The target is a nitrogen fixation protein from Alphaproteobacteria.

Target sequence: MSNQKTCPSTTGDTATAEIIGVIGTDGLVRNIPTPIPLTDEMRESVGPRPERIFRLAGPCMEGRCANWQNKACALIDRMREQAERLQLATDAADKLPRCAIRPTCVWWRQRGPEACQICPQVAYNPS

Starting minibinder sequence: SLEEKIEILIEFASTLFRKKGGNEKDLKKFIKKVKSASSYKEIENAIRKAFSKYKKARIAVLIIFRKLFLN

The predicted pose of the binder on its target:
């Protein structure tokens, strides 16, 4: 339990996925303050690709994930590089959005507040 | 905050309403009712009325509504 790392960008293929945000019409993720289980009822209600409308969290798959490199998640680093290349504004770390999973989030553990500033831009990542 | 929860609900409901082919006039009316509601029951009623023809979307929006406001 305490060793679990949480992936903030899982898909509907993950049986234990939880809803931690919604994707707005502007393409940005808005966090929900408490995780909501992605139940079969919800899956039936929203259709086959829930990760297109929700930010989904689930267990970090580590070495079984295509993004896992050098004992770390490389996705957040690639997204940081992309944000720099596109000259996207990021705020100071003291303006963190609320997050339902921050204590165990693999991106938070790797990059701290910087990851959270980039996170809303990362609306979908198929694993 | 209450304002953040309302924004989350409106964004999610709008996404599903448009996916079902709902017209923008009805969507604007729904958004106005939610923003002007004086009780959670009024918000629930607005959802049920706006999504009366879209049962699956209604179920999804009500699930999110209950988790955001009635927990």
């Amino acid at each position: 339990m305490s060793n679990q790392k949480t992936c903030p960008s899982t898909t509907g293929d993950t049986a234990t996925a939880e809803i931690i945000g919604v994707i707005g019409t502007d393409g940005l993720v808005r966090n929900i303050p408490t995780p909501i289980p992605l139940t079969d009822e919800m899956r039936e209600s929203v259709g086959p690709r829930p990760e297109r409308i929700f930010r989904l969290a689930g267990p970090c798959m580590e070495g079984r994930c295509a993004n896992w490199q050098n004992k770390a998640c490389a996705l957040i680093d690639r997204m940081r590089e992309q944000a720099e290349r596109l000259q996207l504004a990021t705020d100071a770390a003291d303006k963190l959005p609320r997050c339902a999973i921050r204590p165990t989030c693999v991106w938070w553990r790797q990059r701290g507040p910087e990851a959270c500033q980039i996170c809303p831009q990362v609306a979908y990542n198929p694993s | 905050s209450l304002e953040e929860k309302i924004e989350i609900l409106i964004e999610f409901a709008s996404t599903l309403f448009r996916k079902k082919g709902g017209n923008e006039k009805d969507l604007k009316k729904f958004i106005k009712k939610v923003k002007s509601a004086s009780s959670y029951k009024e918000i629930e009623n607005a959802i049920r009325k706006a999504f009366s023809k879209y049962k699956k979307a209604r179920i999804a929006v009500l699930i999110i509504f209950r988790k955001l406001f009635l927990n």

All structures and outcomes here are computed rather than measured, with each effect reflecting how a model rates the predicted interface.

## Trial 1

The binder edits K5R and T15V are predicted to be tolerated, without gain, so the starting design remains the running best. Position 5 makes no lasting target contact with either side chain. Binder Thr15 grazes target Ile23, Thr25 and Ile53, whereas the similarly sized, nonpolar valine rests against target Gly24.

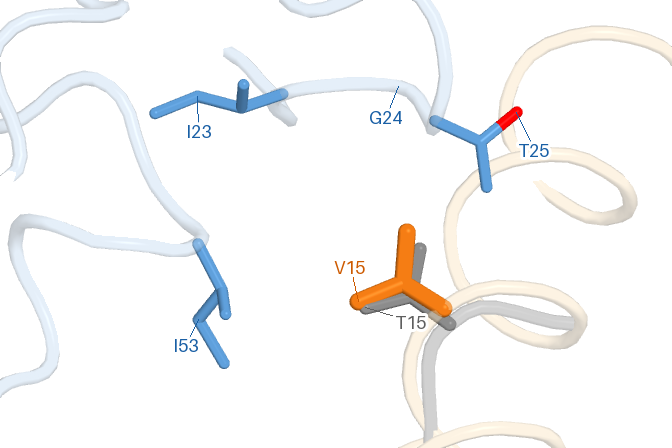
T15V is shown with target Ile23, Gly24, Thr25 and Ile53, the old side chain in gray, the new in orange and the target residues in blue. The close-ups each come from a single predicted structure, whose polar contacts are dashed; the text goes by what most predictions agree on, which may be fewer bonds.

## Trial 2

K56E with A57S is predicted to destabilize the complex severely. Both helix 4 positions stay beside target Ser45, to which binder Glu56 adds a backbone hydrogen bond, and further contacts appear elsewhere. These gains do not explain the loss, though the new negative charge may be unwelcome near target Glu41 and Glu44.

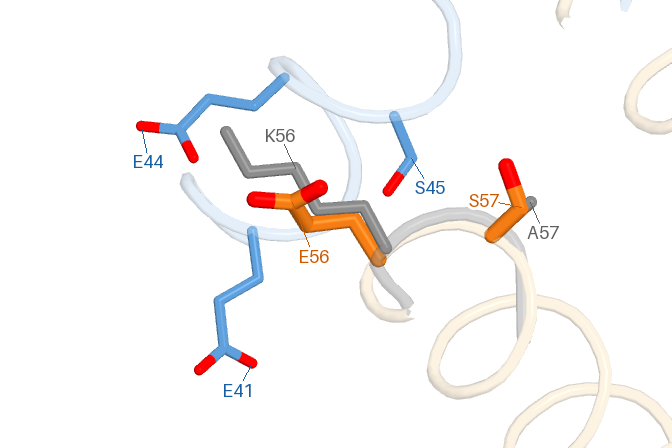
K56E and A57S appear beside target Glu41, Glu44 and Ser45, with the old binder overlaid on the new pose.

## Trial 3

With E4M and K56Q, the design is less likely to bind, by the model. Methionine gives up the salt bridge from binder Glu4 to target Arg98, while Gln56 still meets target Ser45 but lacks lysine's charge. Either edit could be responsible.

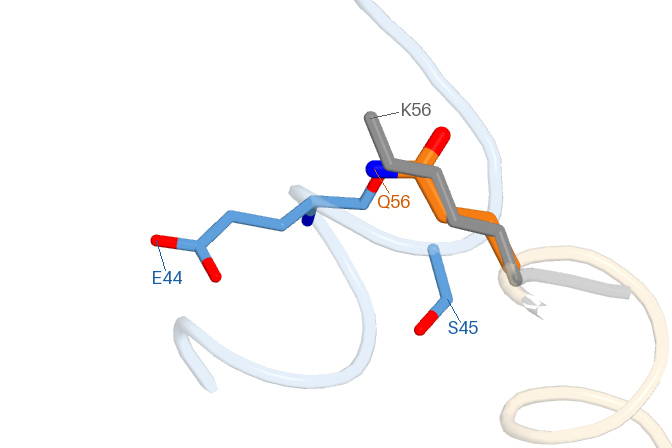
K56Q is shown beside target Glu44 and Ser45.

## Trial 4

I59S and K67M together are predicted to be harmful. Binder Ile59 lies against target Glu41 and Ser45, but the small serine only brushes Glu41. Met67 preserves the contact with target Ile36, while binder Glu11 stops leaning on target Arg30. Reduced packing here may outweigh the contacts gained around target Val46.

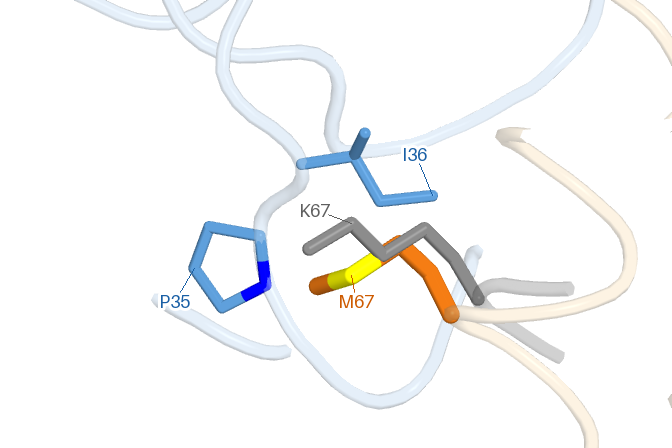
K67M is drawn with target Pro35 and Ile36.

## Trial 5

The pair E11Q and K56H is predicted to be damaging. In helix 1, Glu11 touches target Gly24 and Arg30 and hydrogen bonds to target Thr25, including its backbone. Glutamine retains only the Arg30 contact, suggesting that a carboxylate suits this site better than a neutral amide. Binder His56 stays against target Ser45, but the salt bridge to target Arg98 disappears.

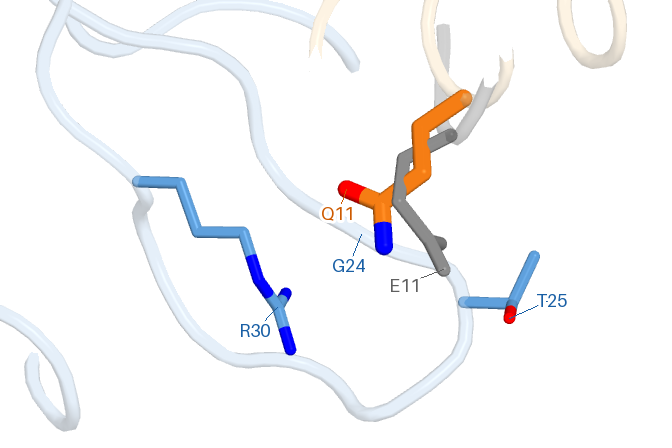
E11Q appears with target Gly24, Thr25 and Arg30.

## Trial 6

I8Y plus E11D makes binding less likely, by the model. Binder Ile8 sits against the hydrophobic target residues Val22 and Ile32; the larger tyrosine leaves Val22, reaches target Pro33 and hydrogen bonds to the backbone of target Asn31. Binder Asp11 forms a salt bridge with target Arg30 but loses the Thr25 hydrogen bonds, perhaps because it is shorter.

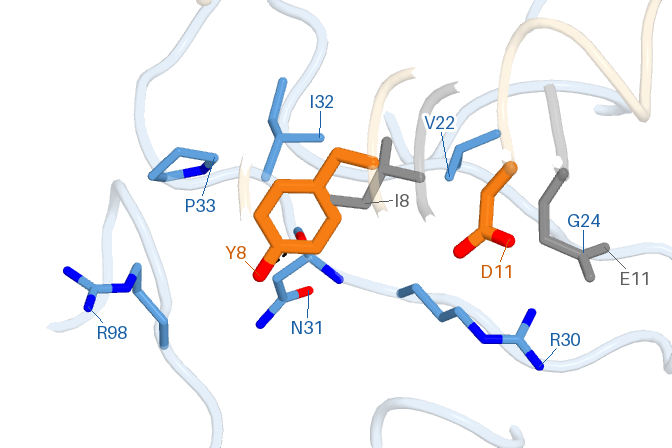
I8Y and E11D are shown among target Val22, Arg30, Asn31, Ile32 and Pro33.

## Trial 7

Combining R18S with K67I is predicted to destabilize the complex. Serine loses the faint contact between binder Arg18 and target Thr25, and Ile67 meets target Ile36 as lysine does. Such small contact changes leave the result unexplained.

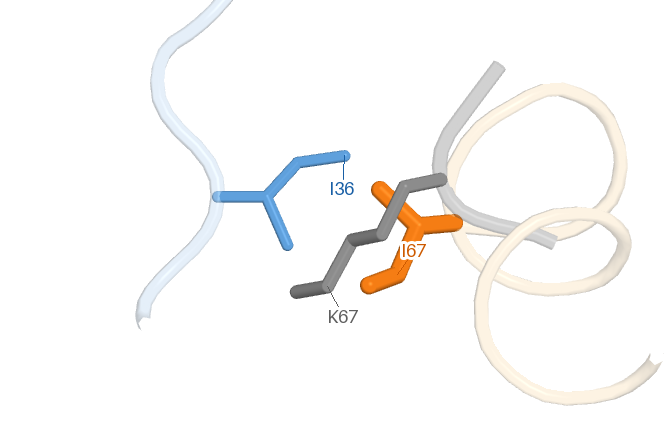
K67I is drawn next to target Ile36.

## Trial 8

E11K and I63V are predicted to be highly damaging. The model cannot place this binder reliably, so its new contacts are unknown. Lysine plausibly repels target Arg30 and cannot accept hydrogen bonds as Glu11 does, while valine shortens a side chain that lies against target Glu41 and Met42.

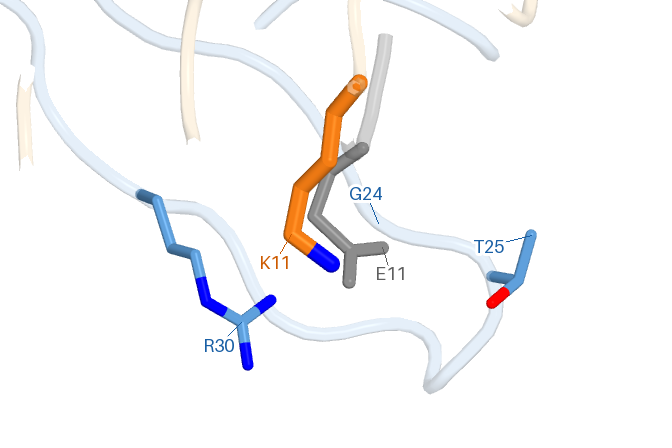
E11K is shown with target Gly24, Thr25 and Arg30.

## Trial 9

A design carrying E7Y, E11Q, A57V and I63A is far less likely to bind, by the model. No dependable arrangement of the complex emerges. Both binder acids beside target Arg30 are removed, including the salt-bridging Glu7, and alanine offers little surface to target Met42. These losses may compound one another.

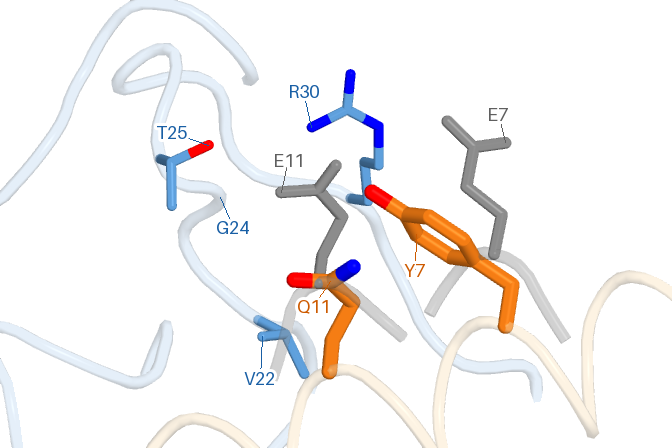
E11Q and E7Y appear near target Val22, Gly24, Thr25 and Arg30.

## Trial 10

I59S with I63N is predicted to be very harmful. The original isoleucines cover Glu41, Met42 and Ser45 on a target helix, and the variant's position is uncertain. Polar replacements probably strip helix 4 of a useful hydrophobic face.

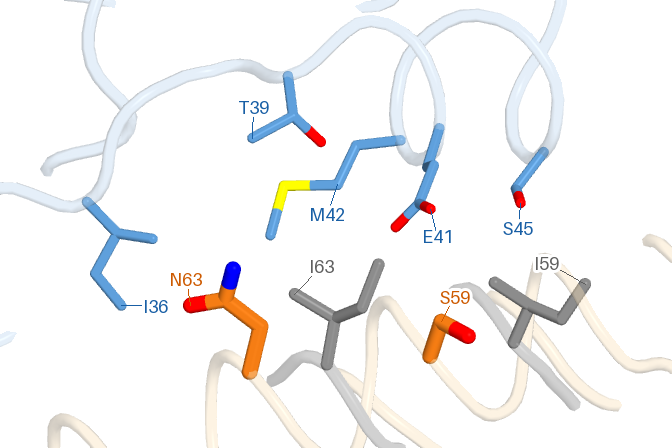
I63N and I59S are drawn with target Ile36, Glu41, Met42 and Ser45.

## Trial 11

Together, I8V, K29R, K55P and I59T are predicted to be harmless, though they are not carried forward. Binder Val8 still reaches target Val22 and Ile32, Thr59 keeps target Glu41, and positions 29 and 55 make no stable contact. Binder Leu68 gains target Ile32. The salt bridge to target Arg98 is lost, suggesting that it is dispensable.

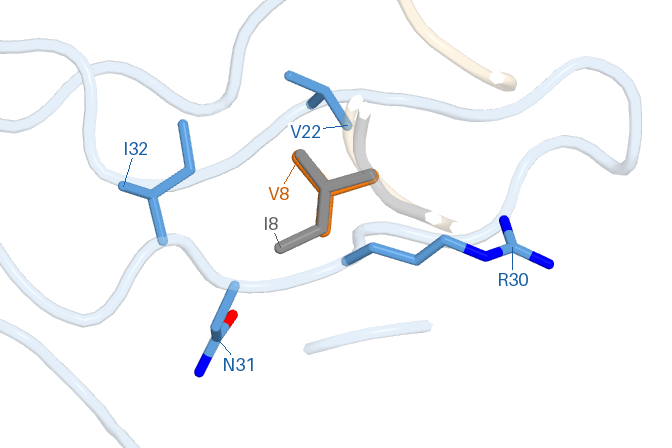
I8V is shown with target Val22, Arg30, Asn31 and Ile32.

## Trial 12

K19V and K67E are predicted to destabilize the complex. Binder Val19 only skims target Val46 and Ile53, much as lysine skims Ile53, and Glu67 remains against target Ile36. Binder Ile63 loses target Glu41 while other contacts form, so no clear cause stands out.

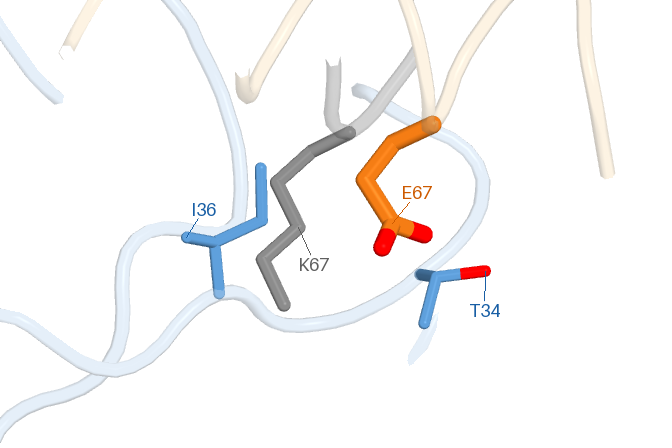
K67E appears beside target Thr34 and Ile36.

## Trial 13

The combination of T15V, K28R, I59T and K67E is predicted to be advantageous and becomes the running best. Binder Val15 fits against target Gly24 and Thr25, replacing threonine's glancing contacts. Thr59 and Glu67 keep their predecessors' target partners, and Arg28 has none. Closer packing at position 15 may contribute, but T15V brings no net gain in trial 1, so no single edit can take the credit.

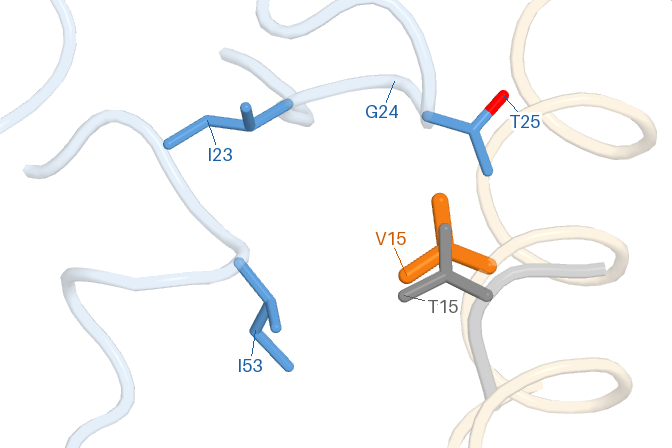
T15V is drawn with target Ile23, Gly24, Thr25 and Ile53.

## Trial 14

Adding E4A and F12L makes the design more likely to bind, by the model, and both edits join the running best. Alanine gives up the salt bridge to target Arg98, again suggesting that it matters little. Binder Leu12 contacts target Val22 and Phe54 just as phenylalanine does. The smaller side chain may fit more comfortably, although the contacts do not establish this.

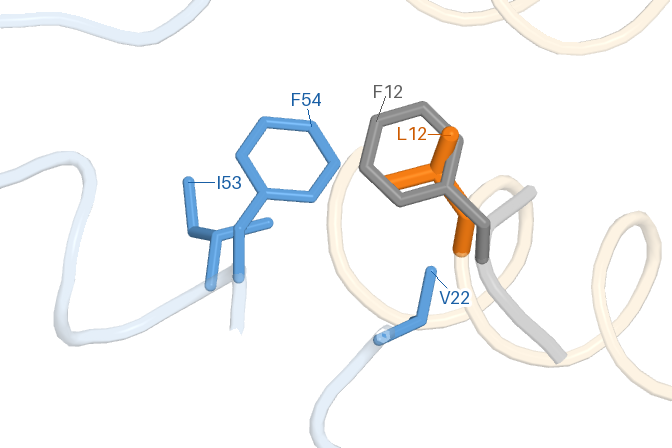
F12L is shown with target Val22, Ile53 and Phe54.

## Trial 15

E11K with E67Q is predicted to destabilize the complex greatly. In the running best, Glu11 meets target Gly24, Arg30 and the Thr25 backbone, and Glu67 meets target Ile36; the variant cannot be positioned with confidence. Trial 8 shares both E11K and this outcome, making charge reversal beside Arg30 the likelier cause.

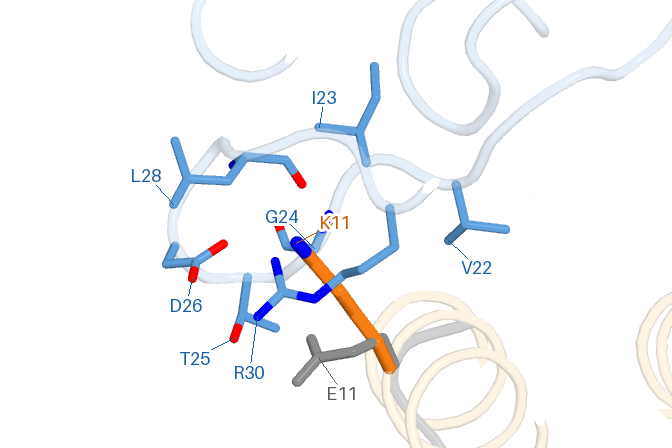
E11K appears near target Gly24, Thr25 and Arg30, with the variant overlaid on the earlier design's pose.

## Trial 16

I64F and F69L are predicted to be helpful and are carried into the running best. Binder Phe64 keeps target Ile36 and Phe54 and exchanges target Met42 for Val22. Position 69 makes no lasting target contact, so the ring's reach across this hydrophobic patch is the more plausible explanation. Elsewhere, binder Val15 gains contact with target Thr25, and binder Glu7 loses its salt bridge to target Arg30.

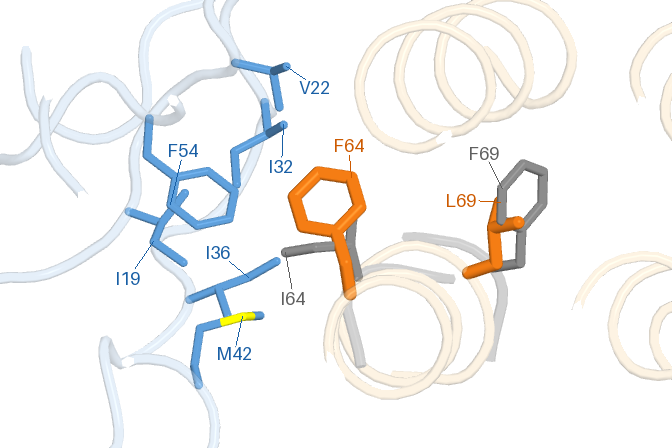
I64F and F69L are drawn with target Val22, Ile36, Met42 and Phe54.

## Trial 17

L68H and L70V are predicted to be tolerated, leaving the running best unchanged. Binder His68 lies against target Ile32 as leucine does, and position 70 stays out of steady contact. Binder Phe64 picks up target Ile32, while Val15 releases target Thr25.

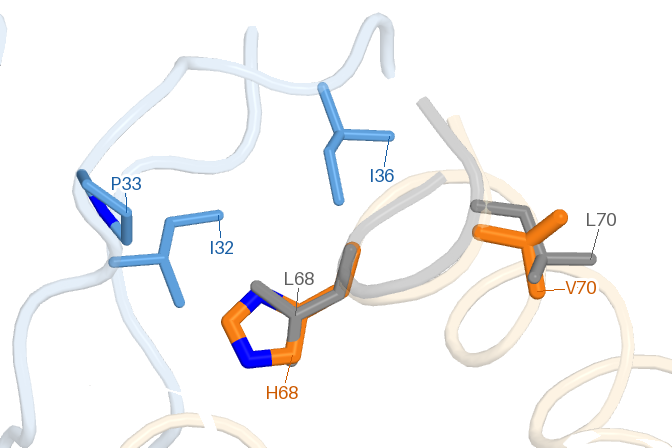
L68H and L70V are shown with target Ile32, Pro33 and Ile36.

## Trial 18

With I8K and L12I, binding is much less likely, by the model. The replaced residues cover target Val22, Ile32 and Phe54, and no reliable placement is found for the variant. Burying lysine's charge there is probably costly, though isoleucine's different branching may also interfere.

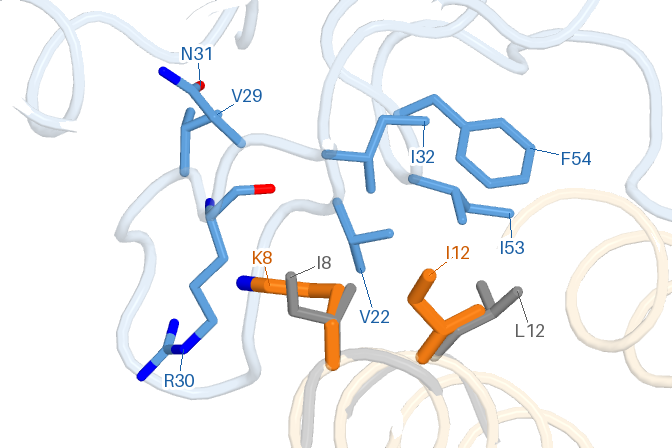
I8K and L12I appear near target Val22, Ile32 and Phe54, with the variant superimposed on the earlier design's pose.

## Trial 19

The set K56I, I63L, F64L and E67L is predicted to be strongly damaging. These helix 4 positions span target Val22, Ile36, Glu41, Met42, Ser45 and Phe54 in the running best, but the variant's contacts cannot be assigned. Every replacement is hydrophobic, suggesting that shape or charge also matters along this face.

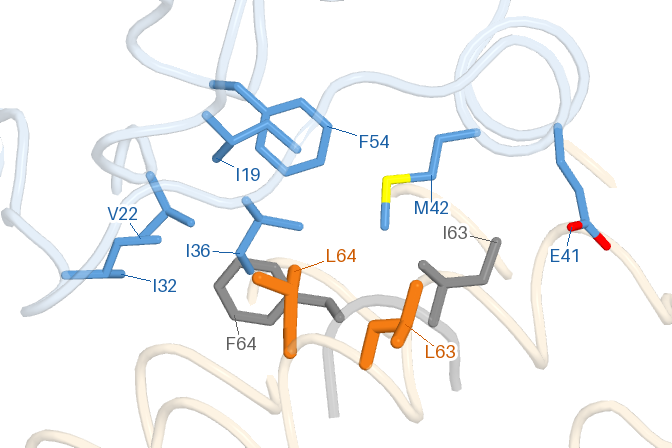
F64L and I63L are drawn with target Val22, Ile36, Glu41, Met42 and Phe54.

## Final design and target preferences

The overall best is the design from trial 16, which is far more likely to bind than the start, by the model. It carries E4A, F12L, T15V, K28R, I59T, I64F, K67E and F69L.

Final sequence: SLEAKIEILIELASVLFRKKGGNEKDLRKFIKKVKSASSYKEIENAIRKAFSKYKKARTAVLIFFRELLLN

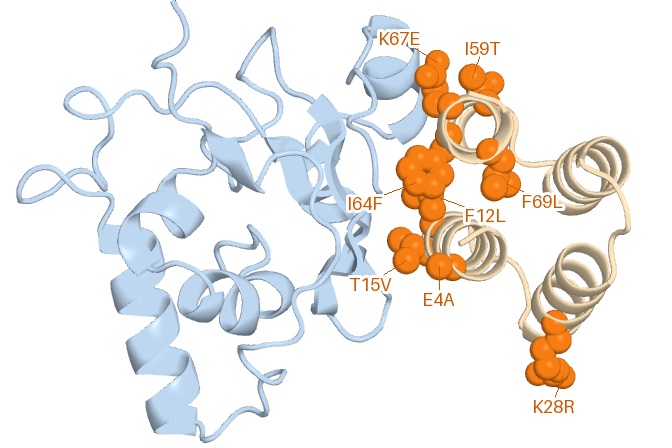
The final complex is shown with the target in pale blue, the binder in pale orange and side chains that differ from the start as orange spheres.

The predictions favor a closely fitted hydrophobic face on binder helices 1 and 4. Isoleucine or valine at position 8, leucine at 12 and phenylalanine at 64 cover target Val22, Ile32, Ile36 and Phe54, while binder Ile63 meets target Glu41 and Met42. Binder Val15 extends this face to target Gly24 and Thr25, and Leu16 to target Ile53.

Among polar residues, they favor binder Glu11, which ends in a salt bridge with target Arg30, and binder Lys56 against target Ser45. Position 59 accommodates isoleucine or threonine, 67 lysine or glutamate depending on accompanying edits, and 68 leucine or histidine. A salt bridge to target Arg98 appears unnecessary.

The predictions disfavor lysine at binder positions 8 and 11, serine at 59, and every tested replacement of Glu11, Lys56 or Ile63, even conservative ones. Because the edits always come in groups, each of these preferences is an inference from combinations.